# Swapping side chains on a nanobody against a plasmid stabilization protein

The starting design was a nanobody (VHH) modelled against a largely helical face of a plasmid stabilization protein from unclassified Elusimicrobiota. All structures and binding effects described here were computed, and none was measured.

Target sequence: MRIRYLTSFTRTFEYLSQQEQTKTADTISELVNFLDKKTHPSKGLGVKKLRKNLYEVRVNIKTRILFKILPDLIAFVIIGSHDEIKRYLNNL

Starting nanobody: QVQLVESGGGLVQAGGSLRLSCAASRRTDSPLVIAWFRQAPGKEREFVAKIRFVPEPETYGDSVKGRFTISRDNAEYLVYLQMDSLKPEDTAVYYCAASRNLRARRSPEEYDYWGQGTQVTVSS

Co-folded model of the target and the binder:
């Protein structure tokens, strides 16, 4: 399985504190491990489907990751609050 | 704690190629920067290359630029050092190092976790 980090993801990741960056990296690793085994996202991960191929995963109470699942590819789109992700989706 | 395990070292003829691997095994302490350093006998550790968890152009030491390529196997925390056009001067113990600080650069003091090292020997 391939992983792609979009420029928008990198920018939002770089704004995080070091603690948040480490926790985000941990969350991504756990997520990719489950998806690479071709199982559904773990119930403990806080994954939510938003639309076809578009999901979010919770890092903590305020921070979520927007990502796509495509054939043989996971694409990480942005990190943000609920409202920031909603705004991003409304501008597509 | 992050555990780092290097592999792929060995003996190779000058002009040859070798690929080193670094595996970082802990999910709950994900490193944000992985780097390679090398140390020849009687010398200080020299920066070779680094790669971040999120993309930016990879960074290389001047002595290896154009010959070595650092890459990673996405979220598996496997980092590779492809070494091409090897010279006897590349003979050293190669160390994988990790930092949880995205801003870690070329100084060994910026890296908190170190592997045991793998020997690379380039014969004439």
């Amino acid at each position: 399985m391939r992983i792609r980090y979009l420029t928008s993801f990198t920018r939002t990741f770089e704004y995080l504190s070091q603690q948040e960056q480490t926790k985000t990296a941990d969350t991504i690793s756990e997520l990719v491990n489950f998806l690479d085994k071709k199982t559904h996202p773990s119930k403990g991960l806080g994954v939510k489907k938003l639309r076809k191929n578009l999901y979010e995963v919770r890092v903590n109470i305020k921070t979520r990751i927007l990502f796509k699942i495509l054939p043989d590819l996971i694409a990480f789109v942005i990190i943000g609050s609920h409202d920031e992700i909603k705004r991003y989706l409304n501008n597509l | 704690q992050v555990q780092l395990v290097e592999s792929g070292g060995g003996l190779v003829q000058a002009g040859g190629s070798l690929r080193l691997s670094c595996a970082a095994s802990r999910r709950t302490d994900s490193p944000l920067v992985i780097a390679w350093f090398r140390q020849a006998p009687g010398k200080e550790r020299e920066f070779v290359a680094k790669i971040r968890f999120v993309p930016e152009p990879e960074t290389y030491g001047d002595s290896v630029k154009g010959r070595f390529t650092i890459s990673r196997d996405n979220a598996e925390y496997l980092v590779y050092l492809q070494m091409d056009s090897l010279k006897p001067e590349d003979t050293a113990v190669y160390y994988c190092a990790a930092s949880r600080n995205l801003r870690a650069r070329r100084s060994p003091e910026e890296y908190d976790y170190w592997g045991q090292g793998t020997q690379v020997t380039v014969s004439s």

The nanobody's CDR2 loop covered a hydrophobic patch where the target's helices met a strand. Binder F53 lay against target Y5, F13, A25 and I28, binder V54 against target F9, T10 and F13, and binder P55 against target Y5. Beside them, binder R52 formed a salt bridge with target E14.

In CDR1, binder R27 paired with target E30, binder S30 hydrogen-bonded to target D26, and binder L32 rested on target Q21. From CDR3, binder L102 reached target F13, E14 and Q21, while the framework's Y77 hydrogen-bonded to target S29.

Each variant was built from the best design so far, called the working design, and compared with it. Swaps always refer to the binder.

## 1. L32K/L102F

Predicted binding was much weaker with L32K/L102F. Both leucines had rested on target Q21, with binder L102 also meeting target F13 and E14, and the variant could not be placed reliably. Lysine brought a charge and phenylalanine a rigid ring, either of which may have been a poor match for space that leucine had filled.

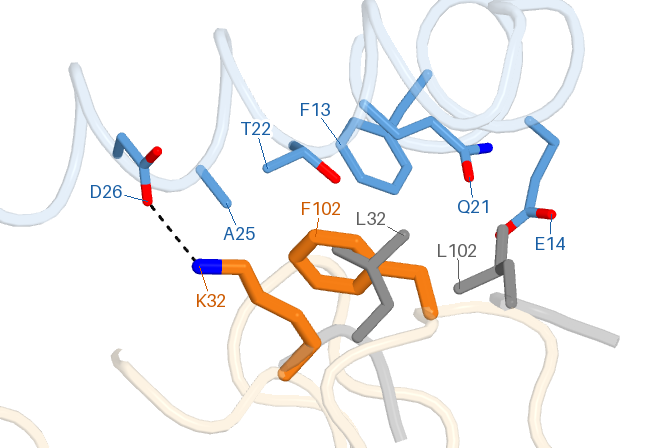
L32K/L102F near target F13, E14 and Q21, with old side chains in gray, new ones in orange and target residues in blue. Here and below, any dashes link polar atoms that lie close in one sampled model; the text follows the consensus of the predictions, so the two can differ.

## 2. F53S/R100W

F53S/R100W was predicted to diminish binding sharply, and no dependable binding position emerged. Binder R100 had only grazed target Q18 and T22, whereas binder F53 had spanned the hydrophobic patch. Shrinking that ring to a polar serine seemed the likelier cause, although the bulky tryptophan could have contributed.

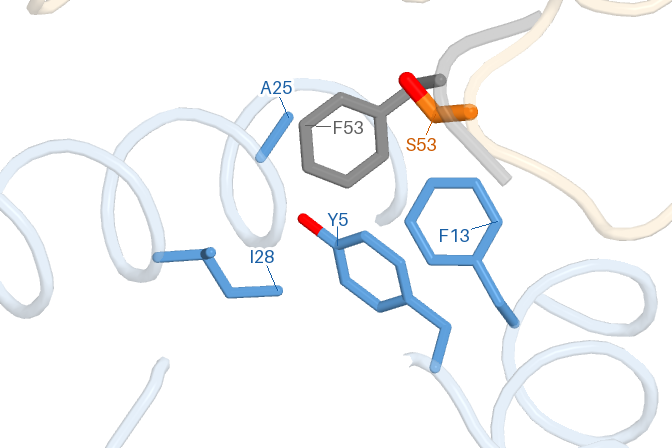
F53S, with the variant overlaid on the earlier pose, beside target Y5, F13, A25 and I28.

## 3. S30I/F53T

With S30I/F53T, predicted binding fell far below that of the working design. The new contacts were uncertain, but isoleucine had no hydroxyl to offer target D26, and threonine had little surface for covering target Y5, F13, A25 and I28. The pair plausibly mismatched a polar site and a nonpolar site at once.

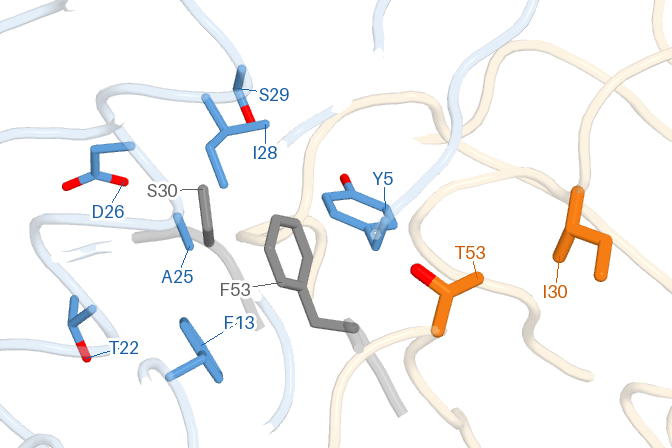
S30I/F53T among target Y5, F13, A25, D26 and I28.

## 4. F53I/R100L

The F53I/R100L variant had far weaker predicted binding and found no clear seat on the target. Isoleucine kept binder position 53 hydrophobic, so the result hinted that reaching from target Y5 to I28 also took a broad, flat ring. The lost charge near target Q18 and T22 remained another possible cause.

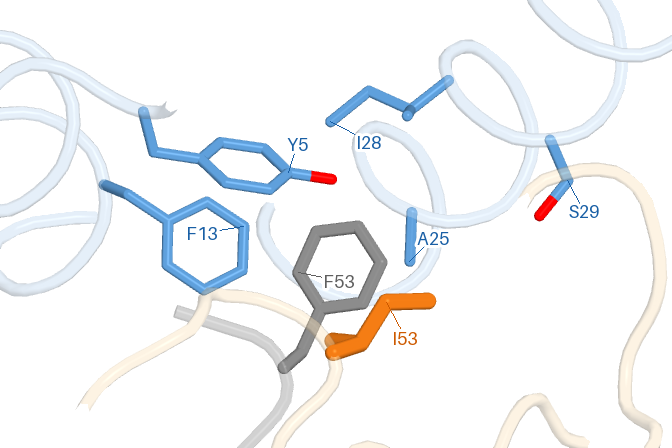
F53I facing target Y5, F13, A25 and I28.

## 5. R27N/R52L

Swapping in R27N/R52L was predicted to diminish binding greatly. The arginines had formed salt bridges with target E30 and E14, respectively, and neither neutral replacement could do so. The variant's placement was unresolved, suggesting that at least one of these charge pairs helped hold the nanobody in position.

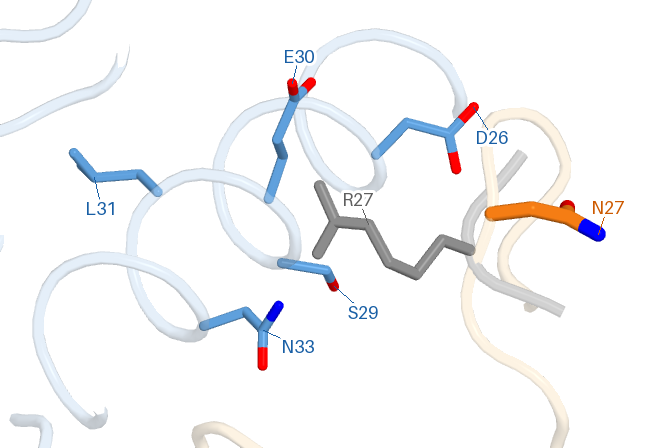
R27N, with the variant superimposed on the earlier pose, near target D26, S29, E30 and N33.

## 6. S30T/R100K

S30T/R100K was predicted to boost binding. Binder T30 kept serine's contact with target A25 and its hydrogen bonding to target D26, and added a hydrogen bond to target S29. Binder K100 brushed target Q18 and T22 as lightly as arginine had.

Threonine's extra methyl group restricts how the side chain turns, which may have held its hydroxyl in a useful orientation. That made it the more visible explanation, though neither swap was tested alone. Both were carried into the new working design.

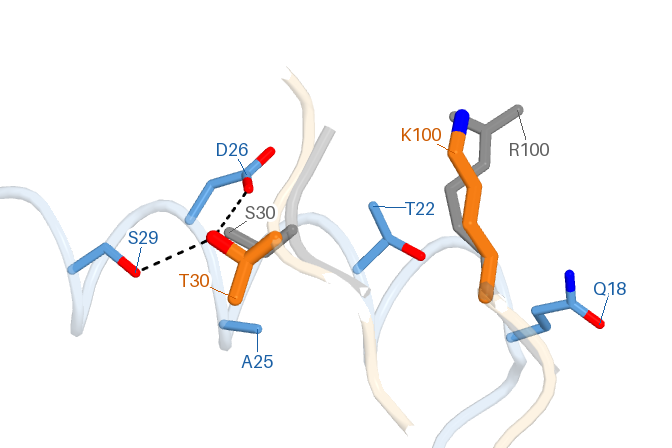
S30T/R100K alongside target Q18, T22, A25, D26 and S29.

## 7. T30S/V54I

Predicted binding became much weaker after T30S/V54I. Returning to serine removed the hydrogen bond to target S29. Binder I54 kept valine's partners and also reached target Y5, while binder F53 lost its contact with that tyrosine. The larger side chain may therefore have crowded its neighbor. Binder L32 and K100 both gained packing against target T22, a reminder that new contacts need not add up to a better design.

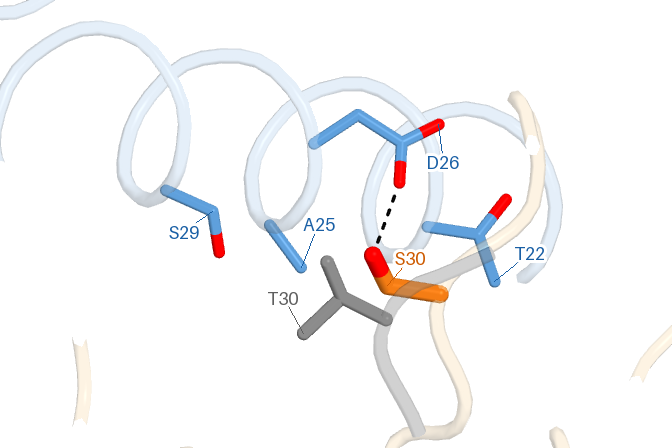
T30S next to target T22, A25, D26 and S29.

## 8. T30S/F53I

Combining T30S/F53I was predicted to diminish binding severely. The variant gave up both the threonine that had bonded to target S29 and the ring that had covered the hydrophobic patch. Without a trustworthy model of the complex, neither loss could be traced in detail.

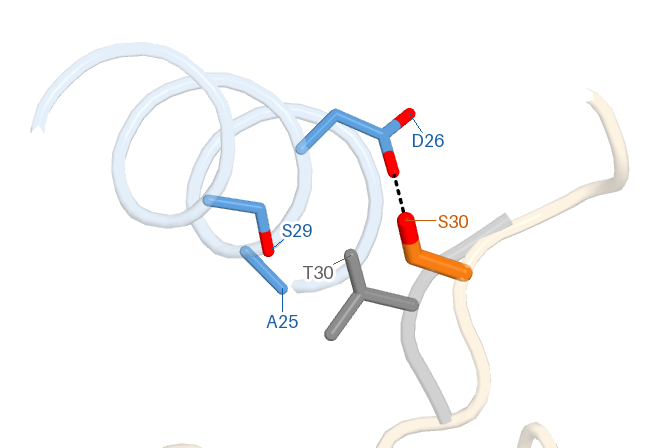
T30S with target A25, D26 and S29.

## 9. D29S/F53I

For D29S/F53I, predicted binding was far weaker. Binder D29 had leaned on target T22 while sitting near the like charge of target D26, and serine only skimmed both. Binder I53 made a backbone hydrogen bond to target Y5 but retained packing only with target A25. Any relief from charge repulsion was probably outweighed by the lost packing on target Y5, F13 and I28.

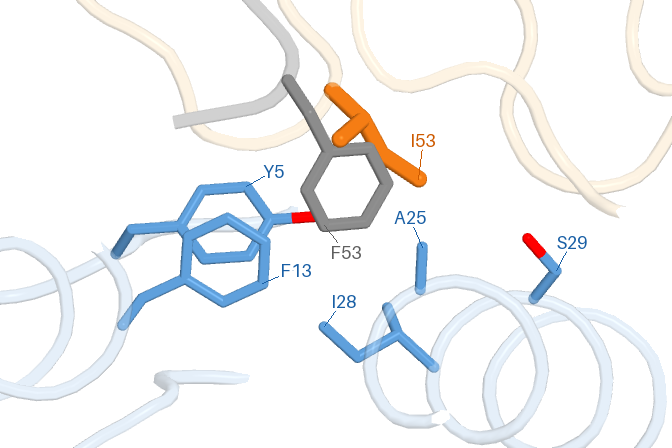
F53I amid target Y5, F13, A25, I28 and S29.

## 10. L32F/F53V

L32F/F53V left predicted binding much weaker, with the nanobody's position in doubt. It put a ring where leucine had met target Q21 and a short valine where phenylalanine had met the patch. An aromatic group in CDR1 apparently could not stand in for the one removed from CDR2.

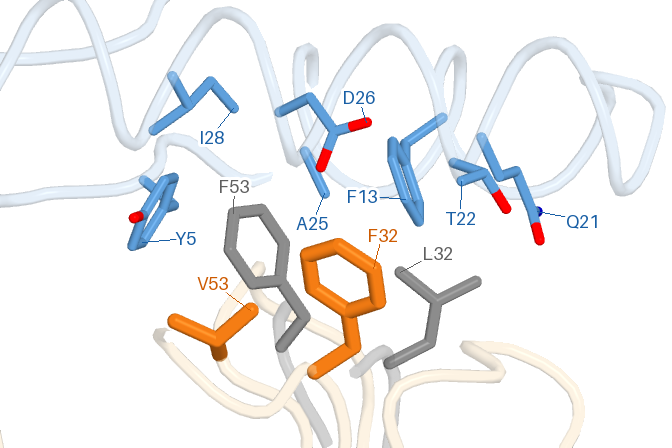
L32F/F53V near target Y5, F13, Q21, A25 and I28.

## 11. F53Y/V54I

The pair F53Y/V54I was predicted to diminish binding markedly, and yielded no reliable arrangement. Both swaps slightly enlarged residues that had pressed against target F13. Tyrosine's hydroxyl may have lacked room or a polar partner, but V54I had also appeared in variant 7 and could have been responsible.

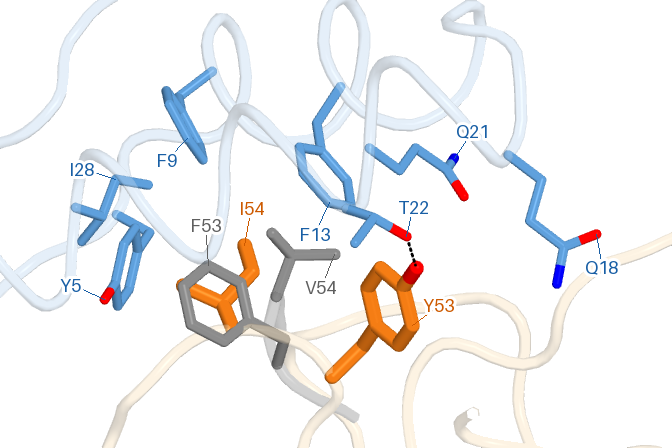
F53Y/V54I beside target Y5, F9, F13 and I28.

## 12. D29H/F53Q

Much weaker predicted binding followed D29H/F53Q. Histidine removed the negative charge near target D26, while glutamine offered a polar amide to the hydrophobic patch. Burying an amide without hydrogen-bond partners is costly, a plausible explanation that the uncertain structure could not confirm.

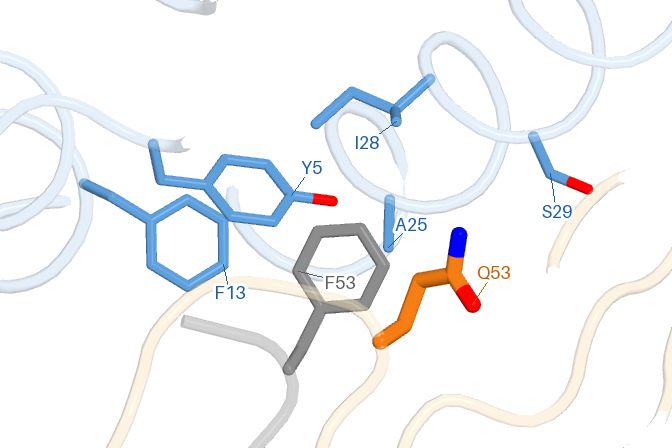
F53Q with target Y5, F13, A25 and I28.

## 13. L32S/R52S

With L32S/R52S, binding was predicted to be far weaker, and the variant had no well-defined placement. Serine was probably too short to replace leucine against target Q21, and it lacked arginine's charge for target E14. As in variant 5, the value of that salt bridge could not be separated from the accompanying swap.

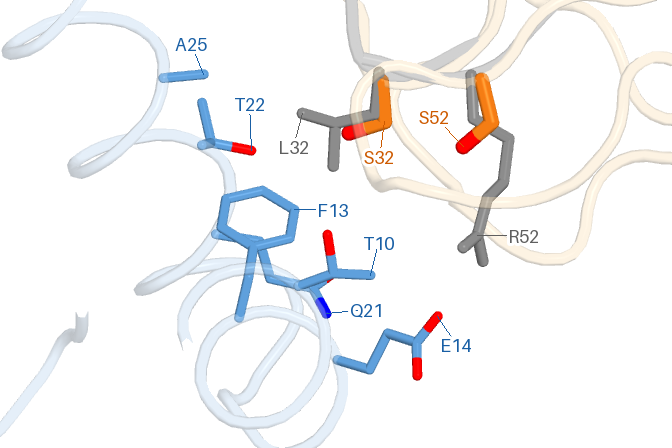
L32S/R52S, with the variant overlaid on the earlier pose, near target F13, E14 and Q21.

## 14. R26F/D29N

Predicted binding was stronger with R26F/D29N. Binder R26 had made no lasting contact, and phenylalanine only grazed target S29. Binder N29 gave up aspartate's packing on target T22 but formed a backbone hydrogen bond to target D26, no longer facing it with a like charge. Elsewhere, binder L32 lost its packing on target Q21.

Asparagine is close to aspartate in size but neutral, so relief of repulsion was a reasonable inference, although R26F may have shared the credit. Both swaps joined the working design.

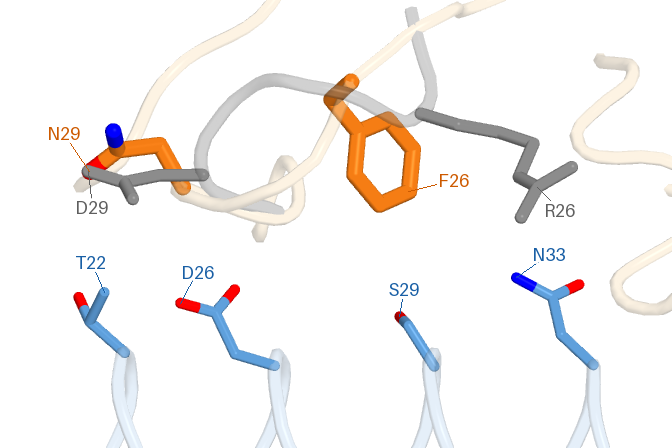
R26F/D29N alongside target T22, D26, S29 and N33.

## 15. T28I/F53P

T28I/F53P was predicted to diminish binding steeply. Binder T28 had made only glancing contact with target D26, so suspicion fell mainly on the proline, which removed the ring that had covered the patch and may also have bent CDR2. The modelled complex was too uncertain to show whether it had.

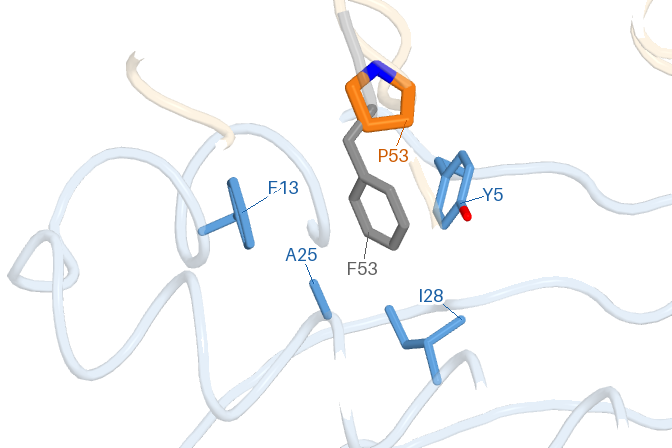
F53P facing target Y5, F13, A25 and I28.

## 16. N29Y/T30K

After N29Y/T30K, predicted binding was much weaker. Binder Y29 rested on target T22 but lost the backbone hydrogen bond to target D26. Binder K30 kept its contact with target A25 and its backbone bond, yet lost threonine's other hydrogen bonds to target D26 and S29. Binder L32 regained target Q21, while binder N74 lost its packing on target I3.

Lysine might have seemed a natural partner for an aspartate, but this site appeared to favor short, well-placed polar groups over an opposite charge.

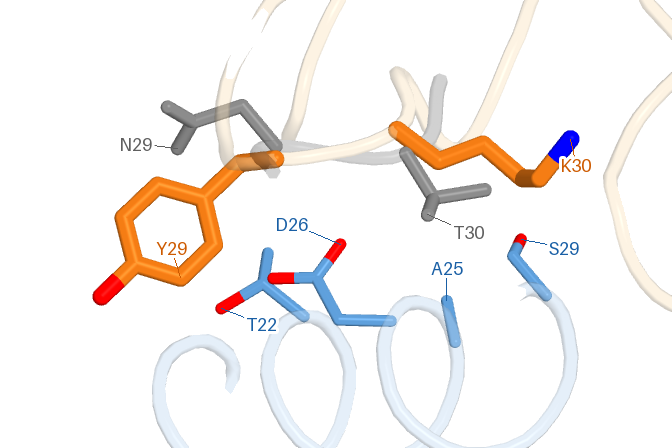
N29Y/T30K next to target T22, A25, D26 and S29.

## 17. T30M/L102F

The T30M/L102F variant showed far weaker predicted binding and could not be positioned with confidence. Methionine lacked the hydroxyl that had served target D26 and S29. Phenylalanine, also present in variant 1, may have fitted less well than leucine among target F13, E14 and Q21.

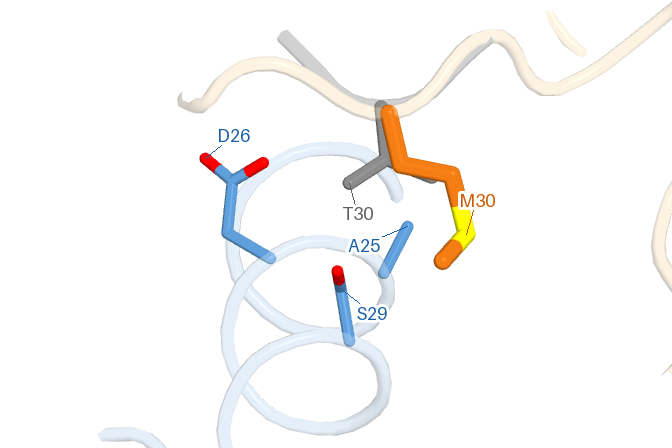
T30M beside target A25, D26 and S29.

## 18. F53K/P55N

F53K/P55N was predicted to diminish binding greatly. Binder K53 still lay against target A25 and I28 but lost target Y5 and F13, and binder N55 only brushed target Y5 and T10. Binder V54 traded target T10 for Y5, binder T30 gained packing on target D26, and binder N74 lost target I3. Lysine's hydrocarbon stem seemed to mimic part of phenylalanine while leaving the target's aromatic rings less well covered.

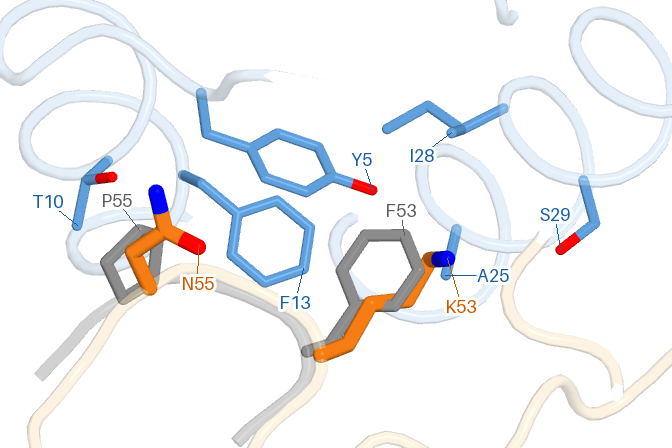
F53K/P55N among target Y5, T10, F13, A25 and I28.

## The resulting design

The best design overall was variant 14, which carried R26F/D29N/S30T/R100K. Its predicted binding was far stronger than that of the start, and its interface was modelled with moderate confidence.

Final nanobody: QVQLVESGGGLVQAGGSLRLSCAASFRTNTPLVIAWFRQAPGKEREFVAKIRFVPEPETYGDSVKGRFTISRDNAEYLVYLQMDSLKPEDTAVYYCAASKNLRARRSPEEYDYWGQGTQVTVSS

The original CDR2 contacts remained, and binder K100 made a backbone hydrogen bond to target Q18. In the framework, binder N74 lay against target I3, and binder E76 formed a salt bridge with target K37 while sitting near the like charge of target D36.

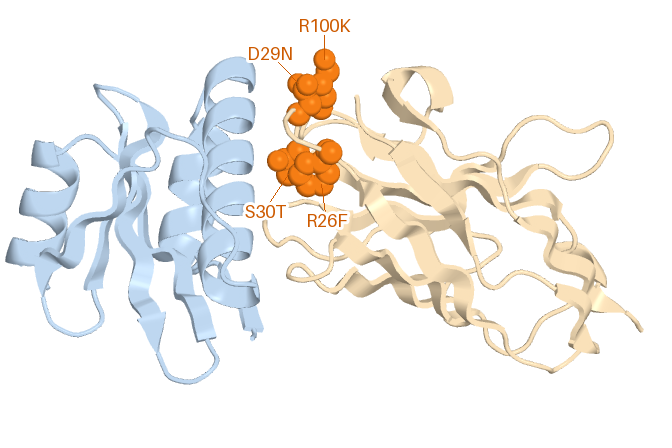
The final complex, with the target in pale blue, the binder in pale orange and side chains that differ from the start as orange spheres.

## What the predictions favored

At the center, the predictions favored phenylalanine at binder position 53, with compact V54 and P55 completing the cover over the patch around target Y5 and F13. Every variant that replaced binder F53 had far weaker predicted binding, whether the substitute was aliphatic, polar, charged or tyrosine. Swaps always came in pairs, so this recurring pattern was suggestive, and the evidence at other positions was thinner.

Around target D26 and S29, the preference was for small, neutral, polar side chains: asparagine at binder position 29 and threonine at 30. The better designs also kept binder R27 and R52 opposite target E30 and E14, and binder L102 against target F13, E14 and Q21. The changes to avoid appeared to be removing or crowding the central ring, neutralizing those arginines, enlarging that leucine, and placing either a negative charge or a bulky side chain beside target D26.